# Substitutions in an antibody Fv modelled against RaiA

The starting design was an antibody Fv directed at the ribosome-associated translation inhibitor RaiA from a candidate division TA06 bacterium.

Target sequence: MKNKLELTARHFDLTDNIRDFVEKKLTKFDKHNKYIINMRMVLEQENNRNHVELTIKTRDTIFSSKDEGYDLYISIDNVVDKMHSQLFKHRELFETRRKSS

Starting design: VH: QVQLVQSGSEVKKPGASVKVSCKASGYTFKKYGTSWVRQAPGQGLEWMGWIYPRFGITKYGNNLQGRVTVTTDTSTATAYMEVRSLTSDDTAVYYCARMDMSSDDYGFFVWGQGTLVTVSS VL: DVVMTQSPLSLPVTLGQPASISCRSSQSLLGRDGNNALNWFQQRPGQSPRRLIYKGSERDSGVPDRFSGSGSGTTFTLKISRVEAEDVGIYYCMQFFNYSWTFGQGTKVEIK

Here is the predicted structure of the unmutated complex.
């Protein structure tokens, strides 16, 4: 899953701690590895206002989640949780469609 | 159902401290913040601070000059707020409230029932 | 610091008539995601506050549709289309754009 991630930081330096946290959180999507084409996460920091966007491109569609927050790690966590909910809802329909073809 | 239940009223002397508890139920406590607001008799709402338990992140209002500490005990799903060096100006009803930590998750917003703290000699 | 200013501070209203409360912030509350960091709360006599409106215009769960919020950026309005006796109380706007909570002064709604 790590080799499918494009992680971009704007207006601050991407630290090893941030990268490690993001990669650890994205392990939730390892079970979807065959279905996922790529993942893109954009981190932006402006004073005490952080913006995080996660985009996951799959064979069927593109999923997106966003969060703005006081703390960057909170916003990363929120974005991953929102994405997990979206992808989980969609998984059963994708597996059913694939099996019936 | 989401519920916040606060500890009972307290009477304190000037110079003492007070610690109010706020027991949460019906939701994943670590996933949401807890904010503290007070209201002096006949006055408006004054924000004191909030805490996000997952990372222990806090933010405080400027008006209390470092006299306030907010904490959590995640094993009991309880938030705490302590005010030190009490004066009669700290007489108020103190509320806890569940805080949405996500810009997209403006779902249910719940307040506790309030705790009256009276500071008198 | 963000300053929140409500108008009017006292609003006597006739039952069944509309009521309108204004809230102005000293800076824009519009986030980059397009959401305004602005809530409206109702506090009935002797009760805890209750959220009515979030994101400046979204009605919270269980809030009657006679309540509506509008506005963006620095100016926001709460409207009650037809005031009922249960609507008596104090109404507060609140900003959290800077992740501090700042309340307006409150608007006391009472029946004439």
């Amino acid at each position: 899953m790590k080799n499918k991630l494009e992680l971009t930081a704007r207006h601050f330096d991407l630290t090893d701690n941030i990268r490690d946290f993001v990669e650890k959180k994205l392990t939730k999507f390892d079970k979807h590895n065959k279905y996922i084409i790529n993942m893109r996460m954009v981190l932006e920091q402006e004073n005490n206002r952080n913006h995080v966007e996660l985009t996951i491109k799959t064979r069927d569609t593109i999923f997106s989640s966003k969060d703005e927050g006081y703390d960057l790690y909170i916003s990363i966590d929120n974005v991953v949780d929102k994405m997990h909910s979206q992808l989980f809802k969609h998984r059963e329909l994708f597996e059913t469609r694939r099996k019936s073809s | 159902q989401v519920q916040l239940v606060q500890s009972g009223s307290e009477v304190k002397k000037p110079g003492a401290s007070v610690k109010v508890s706020c027991k949460a139920s019906g939701y994943t406590f670590k996933k949401y913040g807890t904010s503290w607001v007070r209201q002096a008799p006949g006055q408006g709402l004054e924000w004191m601070g909030w805490i996000y338990p997952r990372f222990g992140i806090t933010k405080y209002g400027n008006n209390l000059q470092g006299r306030v500490t907010v904490t959590t005990d995640t094993s009991t799903a309880t938030a705490y707020m302590e005010v030190r060096s009490l004066t009669s100006d700290d007489t108020a009803v103190y509320y806890c409230a569940r805080m949405d930590m996500s810009s997209d998750d403006y779902g249910f917003f719940v307040w506790g029932q309030g705790t009256l703290v009276t500071v008198s000699s | 610091d963000v300053v929140m200013t409500q108008s009017p501070l006292s609003l006597p209203v006739t039952l069944g008539q509309p009521a309108s409360i204004s809230c102005r912030s000293s800076q824009s509350l519009l986030g980059r995601d397009g959401n305004n960091a602005l809530n409206w709360f109702q506090q009935r006599p002797g009760q805890s506050p209750r959220r009515l409106i979030y994101k400046g215009s979204e009605r919270d769960s269980g809030v009657p549709d006679r309540f509506s919020g509008s506005g963006s950026g620095t100016t926001f309005t709460l409207k009650i289309s037809r005031v009922e006796a249960e609507d008596v109380g104090i109404y507060y706007c609140m900003q959290f754009f800077n992740y501090s909570w700042t309340f307006g002064q409150g608007t006391k709604v009472e029946i004439k």

Heavy- and light-chain residues carry the prefixes H: and L:, and target residues have none. Numbering is sequential along each chain and follows no antibody scheme. All structures and outcomes came from computational prediction, with nothing measured in the laboratory.

CDR-H2 lay against a helical surface containing F21, Y73 and I74, with H:R54 forming a salt bridge to D77. CDR-H3 reached D67, E68 and K82. In the light chain, L:R32 paired with E44, while CDR-L3 rested against R49 and the Y70 loop. Each mutant was built from, and compared with, the best design so far, called the working design.

## H:S102W and L:Y99H

Together, H:S102W and L:Y99H were predicted to be strongly deleterious. In CDR-H3, H:S102 had hydrogen-bonded to D67 and K82, and in CDR-L3, L:Y99 had touched R49, G69 and Y70. The mutant could not be placed reliably. Tryptophan may have crowded a small polar site, but the two effects could not be separated.

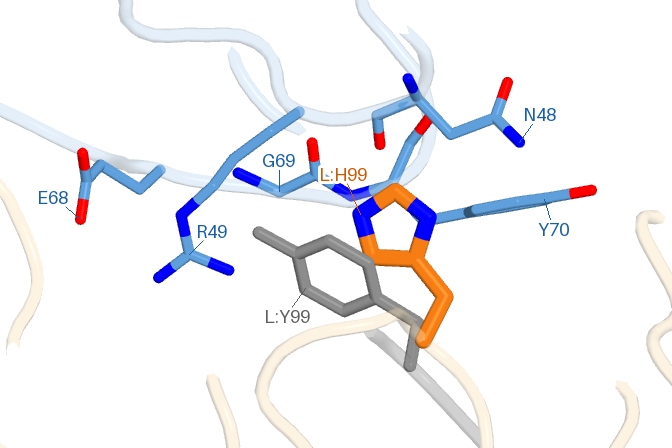
L:Y99H overlaid on the earlier pose near R49, G69 and Y70, with the old side chain gray, the new one orange and target residues blue. In every panel, a dashed line is a polar contact in that particular model; the discussion ignores those that don't recur across predictions.

## H:S102D

H:S102D reduced predicted binding. The serine had bridged D67 and K82, whereas the aspartate gave no dependable pose. A carboxylate could attract K82, but it cannot donate a hydrogen bond to D67 and would probably repel it.

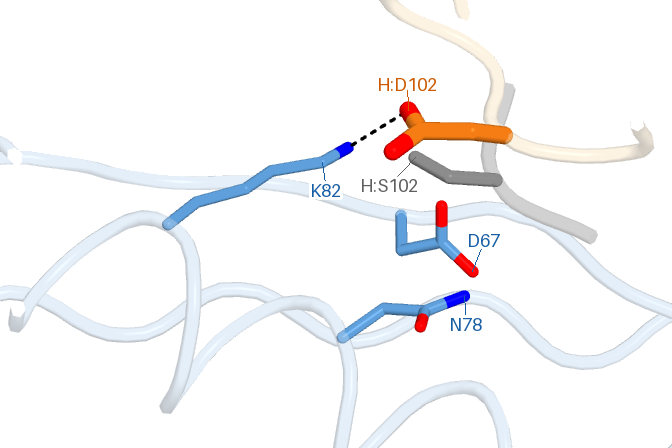
H:S102D beside D67, N78 and K82.

## H:F55L

H:F55L came out ahead in the prediction and became the working design. Leucine kept this CDR-H2 position's contacts with F21, Y73 and I74 and added D77. The pose shifted: H:W50 reached I74, H:Y52 hydrogen-bonded to D77, and H:R54 gained a salt bridge to D81. Meanwhile, H:I57 and H:K59 left Y70, and L:Y99 lost its hydrogen bond to R49. The smaller hydrophobic side chain plausibly let the loop settle better against the helices.

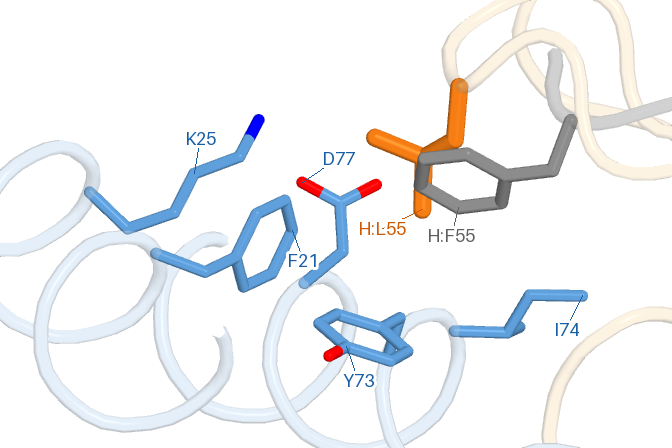
H:F55L among F21, Y73, I74 and D77.

## H:L55G

Predicted binding was sharply reduced by H:L55G. Removing the side chain that covered F21, Y73 and I74 left the placement of the Fv uncertain. Although leucine had bettered phenylalanine, the site apparently still needed hydrophobic bulk, and glycine may also have loosened the loop.

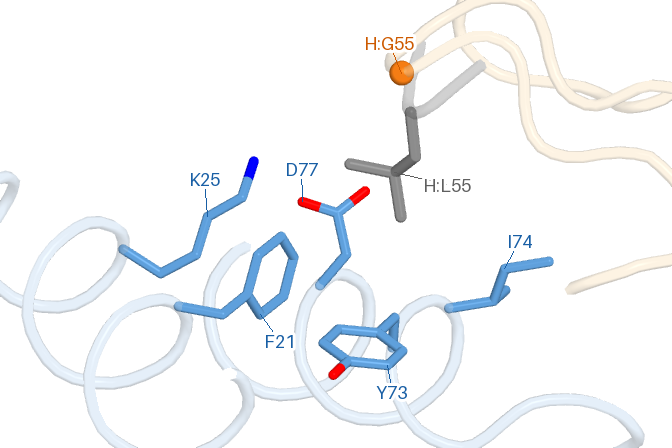
H:L55G overlaid on the earlier pose near F21, Y73 and I74.

## L:R32D

The charge reversal L:R32D came out far behind in the prediction. This CDR-L1 arginine had formed a salt bridge with E44, leaned on H51 and made a backbone hydrogen bond to E68. No reliable complex emerged with aspartate, probably because attraction to an acidic patch had become repulsion.

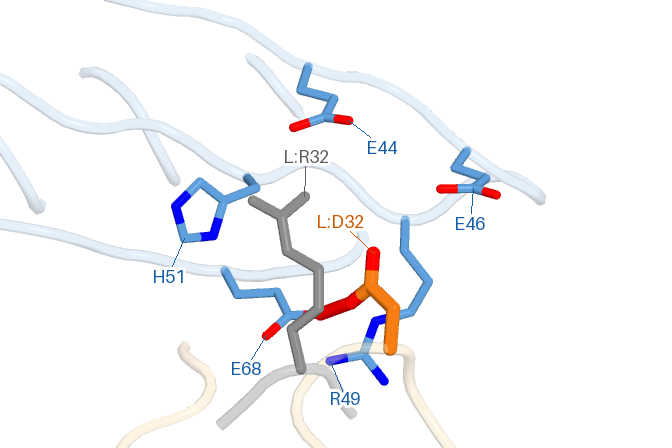
L:R32D near E44, E46, H51 and E68.

## H:S103H

H:S103H was predicted to be neutral and was not retained. The serine had hydrogen-bonded to D67 and the E68 backbone. Histidine gave up D67, but lay against R49 and E68 and made a main-chain hydrogen bond with the latter. The exchanged contacts appeared to balance.

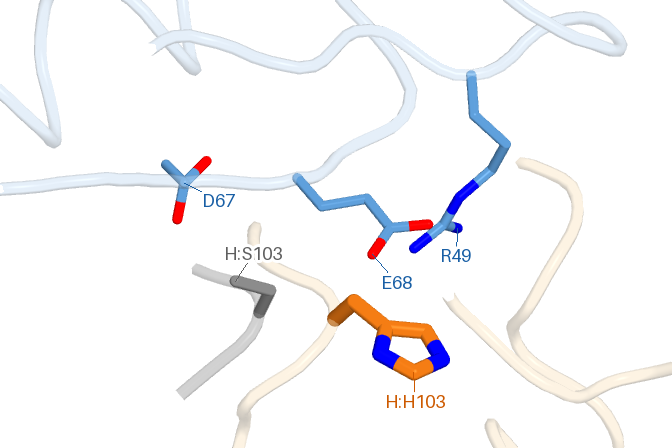
H:S103H beside R49, D67 and E68.

## H:Y52I

With H:Y52I, predicted binding was greatly reduced. The CDR-H2 tyrosine had rested on I74 and hydrogen-bonded to D77, and its replacement yielded no trustworthy pose. Isoleucine lacks both the flat ring and the hydroxyl, either of which could have mattered.

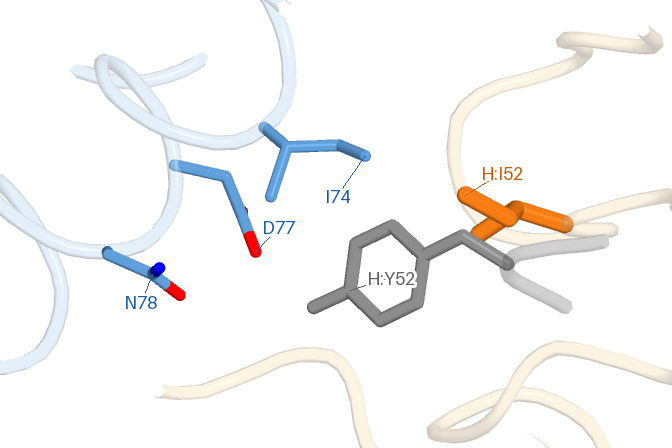
H:Y52I near I74, D77 and N78.

## L:G31L and L:G56A

The pair L:G31L and L:G56A was predicted to be beneficial, and both entered the working design. In CDR-L1, glycine had only grazed E68, whereas leucine nestled against R49 and E68, although L:D33 lost a backbone hydrogen bond to E68. Position L:56, in CDR-L2, made no persistent target contact before or after. Added packing was a plausible cause, but neither substitution was tested alone.

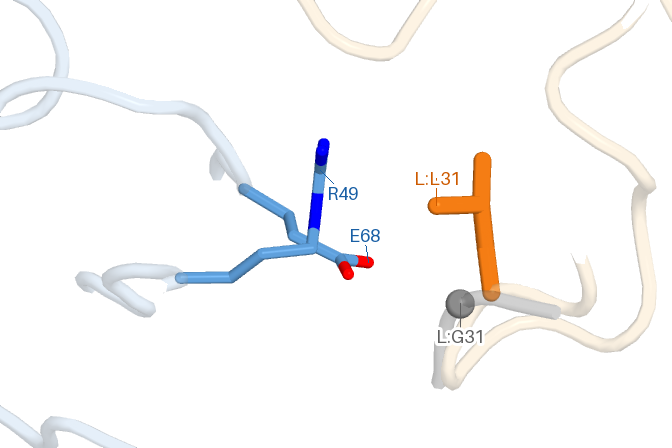
L:G31L beside R49 and E68.

## L:F97D

L:F97D came out behind in the prediction. The CDR-L3 phenylalanine had lain against R49 and bonded to it through the backbone. Aspartate formed no salt bridge with that arginine and merely brushed Y70. Contacts of L:W101 with Y70 and H:I57 with D71 also disappeared, suggesting that the ring had helped seat the surrounding interface.

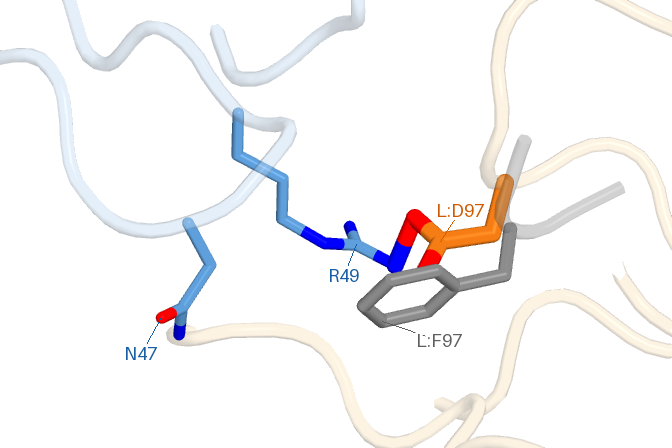
L:F97D near N47 and R49.

## H:W50L

H:W50L was predicted to be deleterious. Tryptophan had spanned Y70 and I74 from CDR-H2, but leucine, probably too small, held neither. H:K59 gained a salt bridge to D71, and L:Y99 gained contacts with D71 and the Y70 backbone. These evidently did not compensate, as H:L55 also left Y73, H:I57 left D71 and H:S102 lost its bond to D67.

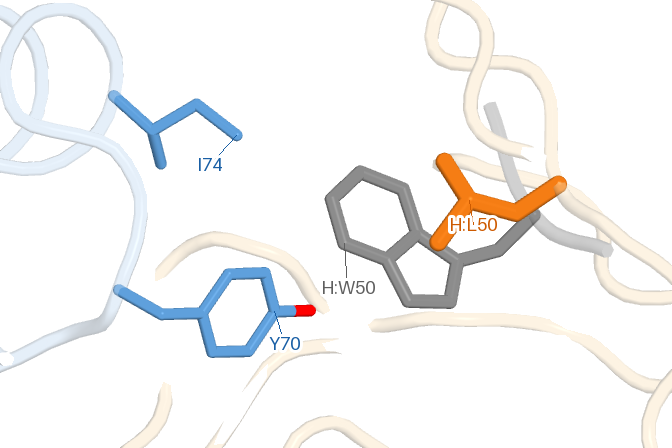
H:W50L near Y70 and I74.

## H:I57L

The isomeric substitution H:I57L reduced predicted binding. In CDR-H2, isoleucine had touched D71 and I74, while leucine kept only I74. H:Y52 lost its hydrogen bond to D77, and the L:F96 backbone gained one to R49. With size and hydrophobicity conserved, the difference probably lay in side-chain branching.

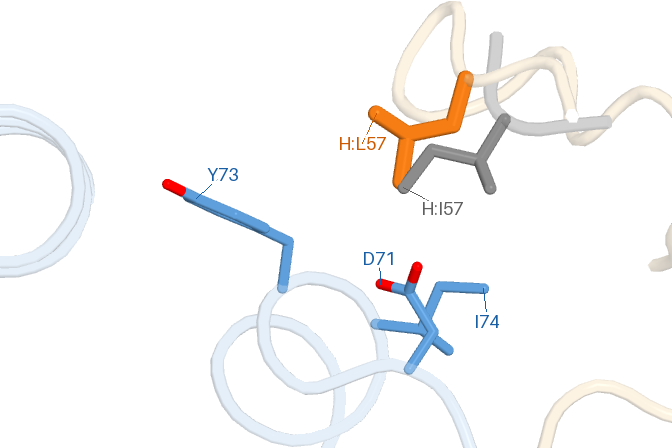
H:I57L near D71, Y73 and I74.

## L:Y99H

On its own, L:Y99H left predicted binding essentially unchanged and was not adopted. Histidine lay against Y70 as tyrosine had, so either ring seemed adequate. This cast suspicion on H:S102W in the first mutant, though inconclusively, because L:Y99 had then also been bonded to R49 and G69.

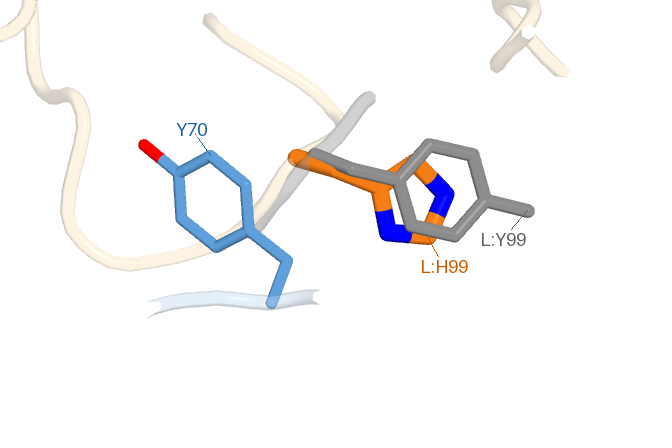
L:Y99H beside Y70.

## H:R54K

Predicted binding was improved by H:R54K, which was carried forward. Lysine preserved the arginine's salt bridges to D77 and D81, consistent with this acidic helix face suiting a positive charge. H:Y52 lost its hydrogen bond to D77, and H:L55 lost touch with Y73. The contacts did not explain the improvement.

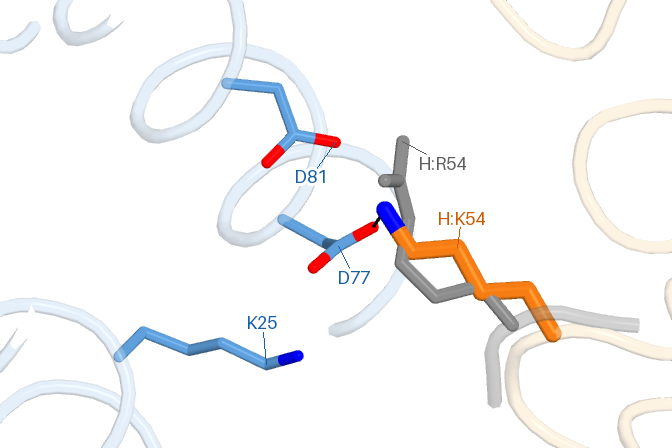
H:R54K near K25, D77 and D81.

## H:M101V and H:S102D

In combination, H:M101V and H:S102D came out behind in the prediction. Valine kept the methionine's contact with I74 and its backbone hydrogen bond to N78. Aspartate lost the serine's bonds to D67 and K82, and L:F96 lost a backbone bond to Y70. The aspartate was the likelier cause, having been deleterious alone earlier, but the valine's effect remained unknown.

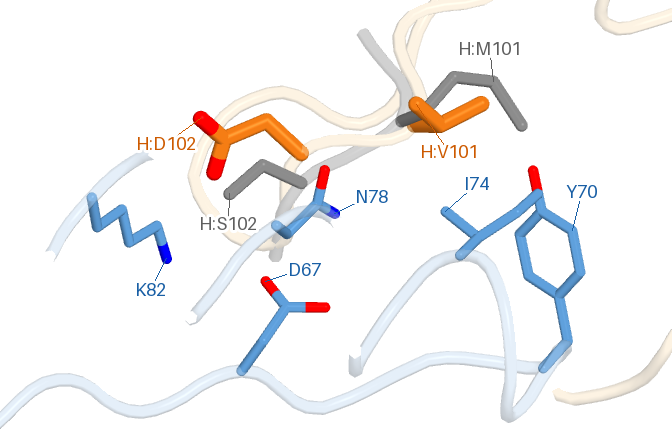
H:M101V and H:S102D near D67, I74, N78 and K82.

## L:L31H

L:L31H was predicted to be beneficial and was kept. Leucine had made only packing contacts, with R49 and E68, whereas histidine both touched and hydrogen-bonded to R49 and Y70. H:Y106 gained a hydrogen bond to the Y70 backbone, while H:W50 left Y70 and L:F97 left R49. A polar ring probably suited this site by combining packing with hydrogen bonding.

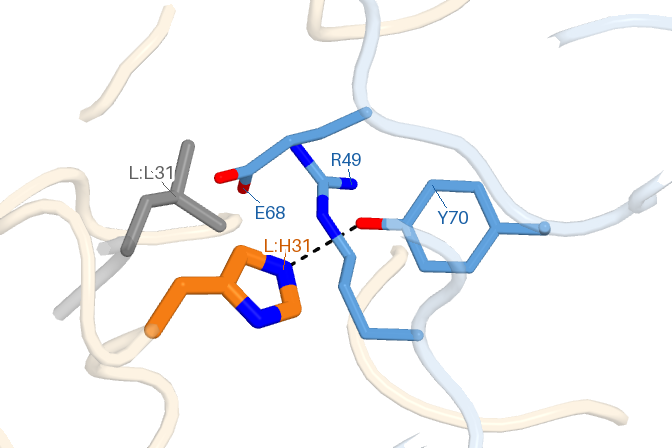
L:L31H among R49, E68 and Y70.

## The final design

The best design carried H:R54K, H:F55L, L:G31H and L:G56A. It came out far ahead of the starting design in the prediction, and its interface was modelled with confidence.

Final design: VH: QVQLVQSGSEVKKPGASVKVSCKASGYTFKKYGTSWVRQAPGQGLEWMGWIYPKLGITKYGNNLQGRVTVTTDTSTATAYMEVRSLTSDDTAVYYCARMDMSSDDYGFFVWGQGTLVTVSS VL: DVVMTQSPLSLPVTLGQPASISCRSSQSLLHRDGNNALNWFQQRPGQSPRRLIYKASERDSGVPDRFSGSGSGTTFTLKISRVEAEDVGIYYCMQFFNYSWTFGQGTKVEIK

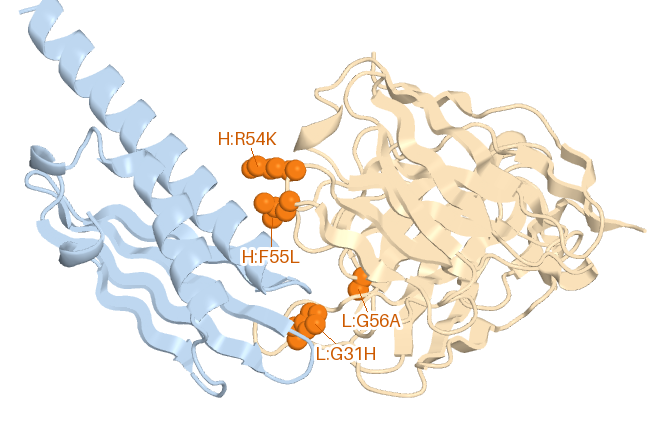
The final complex, with the target pale blue, the binder pale orange and side chains differing from the start as orange spheres.

## What the predictions favored against RaiA

The predictions favored a hydrophobic cluster around I74, supplied by H:W50, H:Y52, H:L55, H:I57 and H:M101. Shape mattered: aromatic residues outperformed the aliphatic replacements at H:50 and H:52, and isoleucine outperformed leucine at H:57. At H:55, which also covered F21, leucine was preferred to phenylalanine and especially to glycine.

Positive charges were favored at two acidic patches, with lysine at H:54 facing D77 and D81, and arginine at L:32 facing E44 and E46. Around R49 and Y70, the preferred residue at L:31 was histidine, able both to pack and to hydrogen-bond. Positions L:99 and H:103 tolerated histidine without gain, and serine remained the best residue tried at H:102.

The changes to avoid, according to the predictions, were stripping side-chain bulk from the I74 cluster and placing aspartate at L:32, L:97 or H:102, even where a basic target residue lay nearby.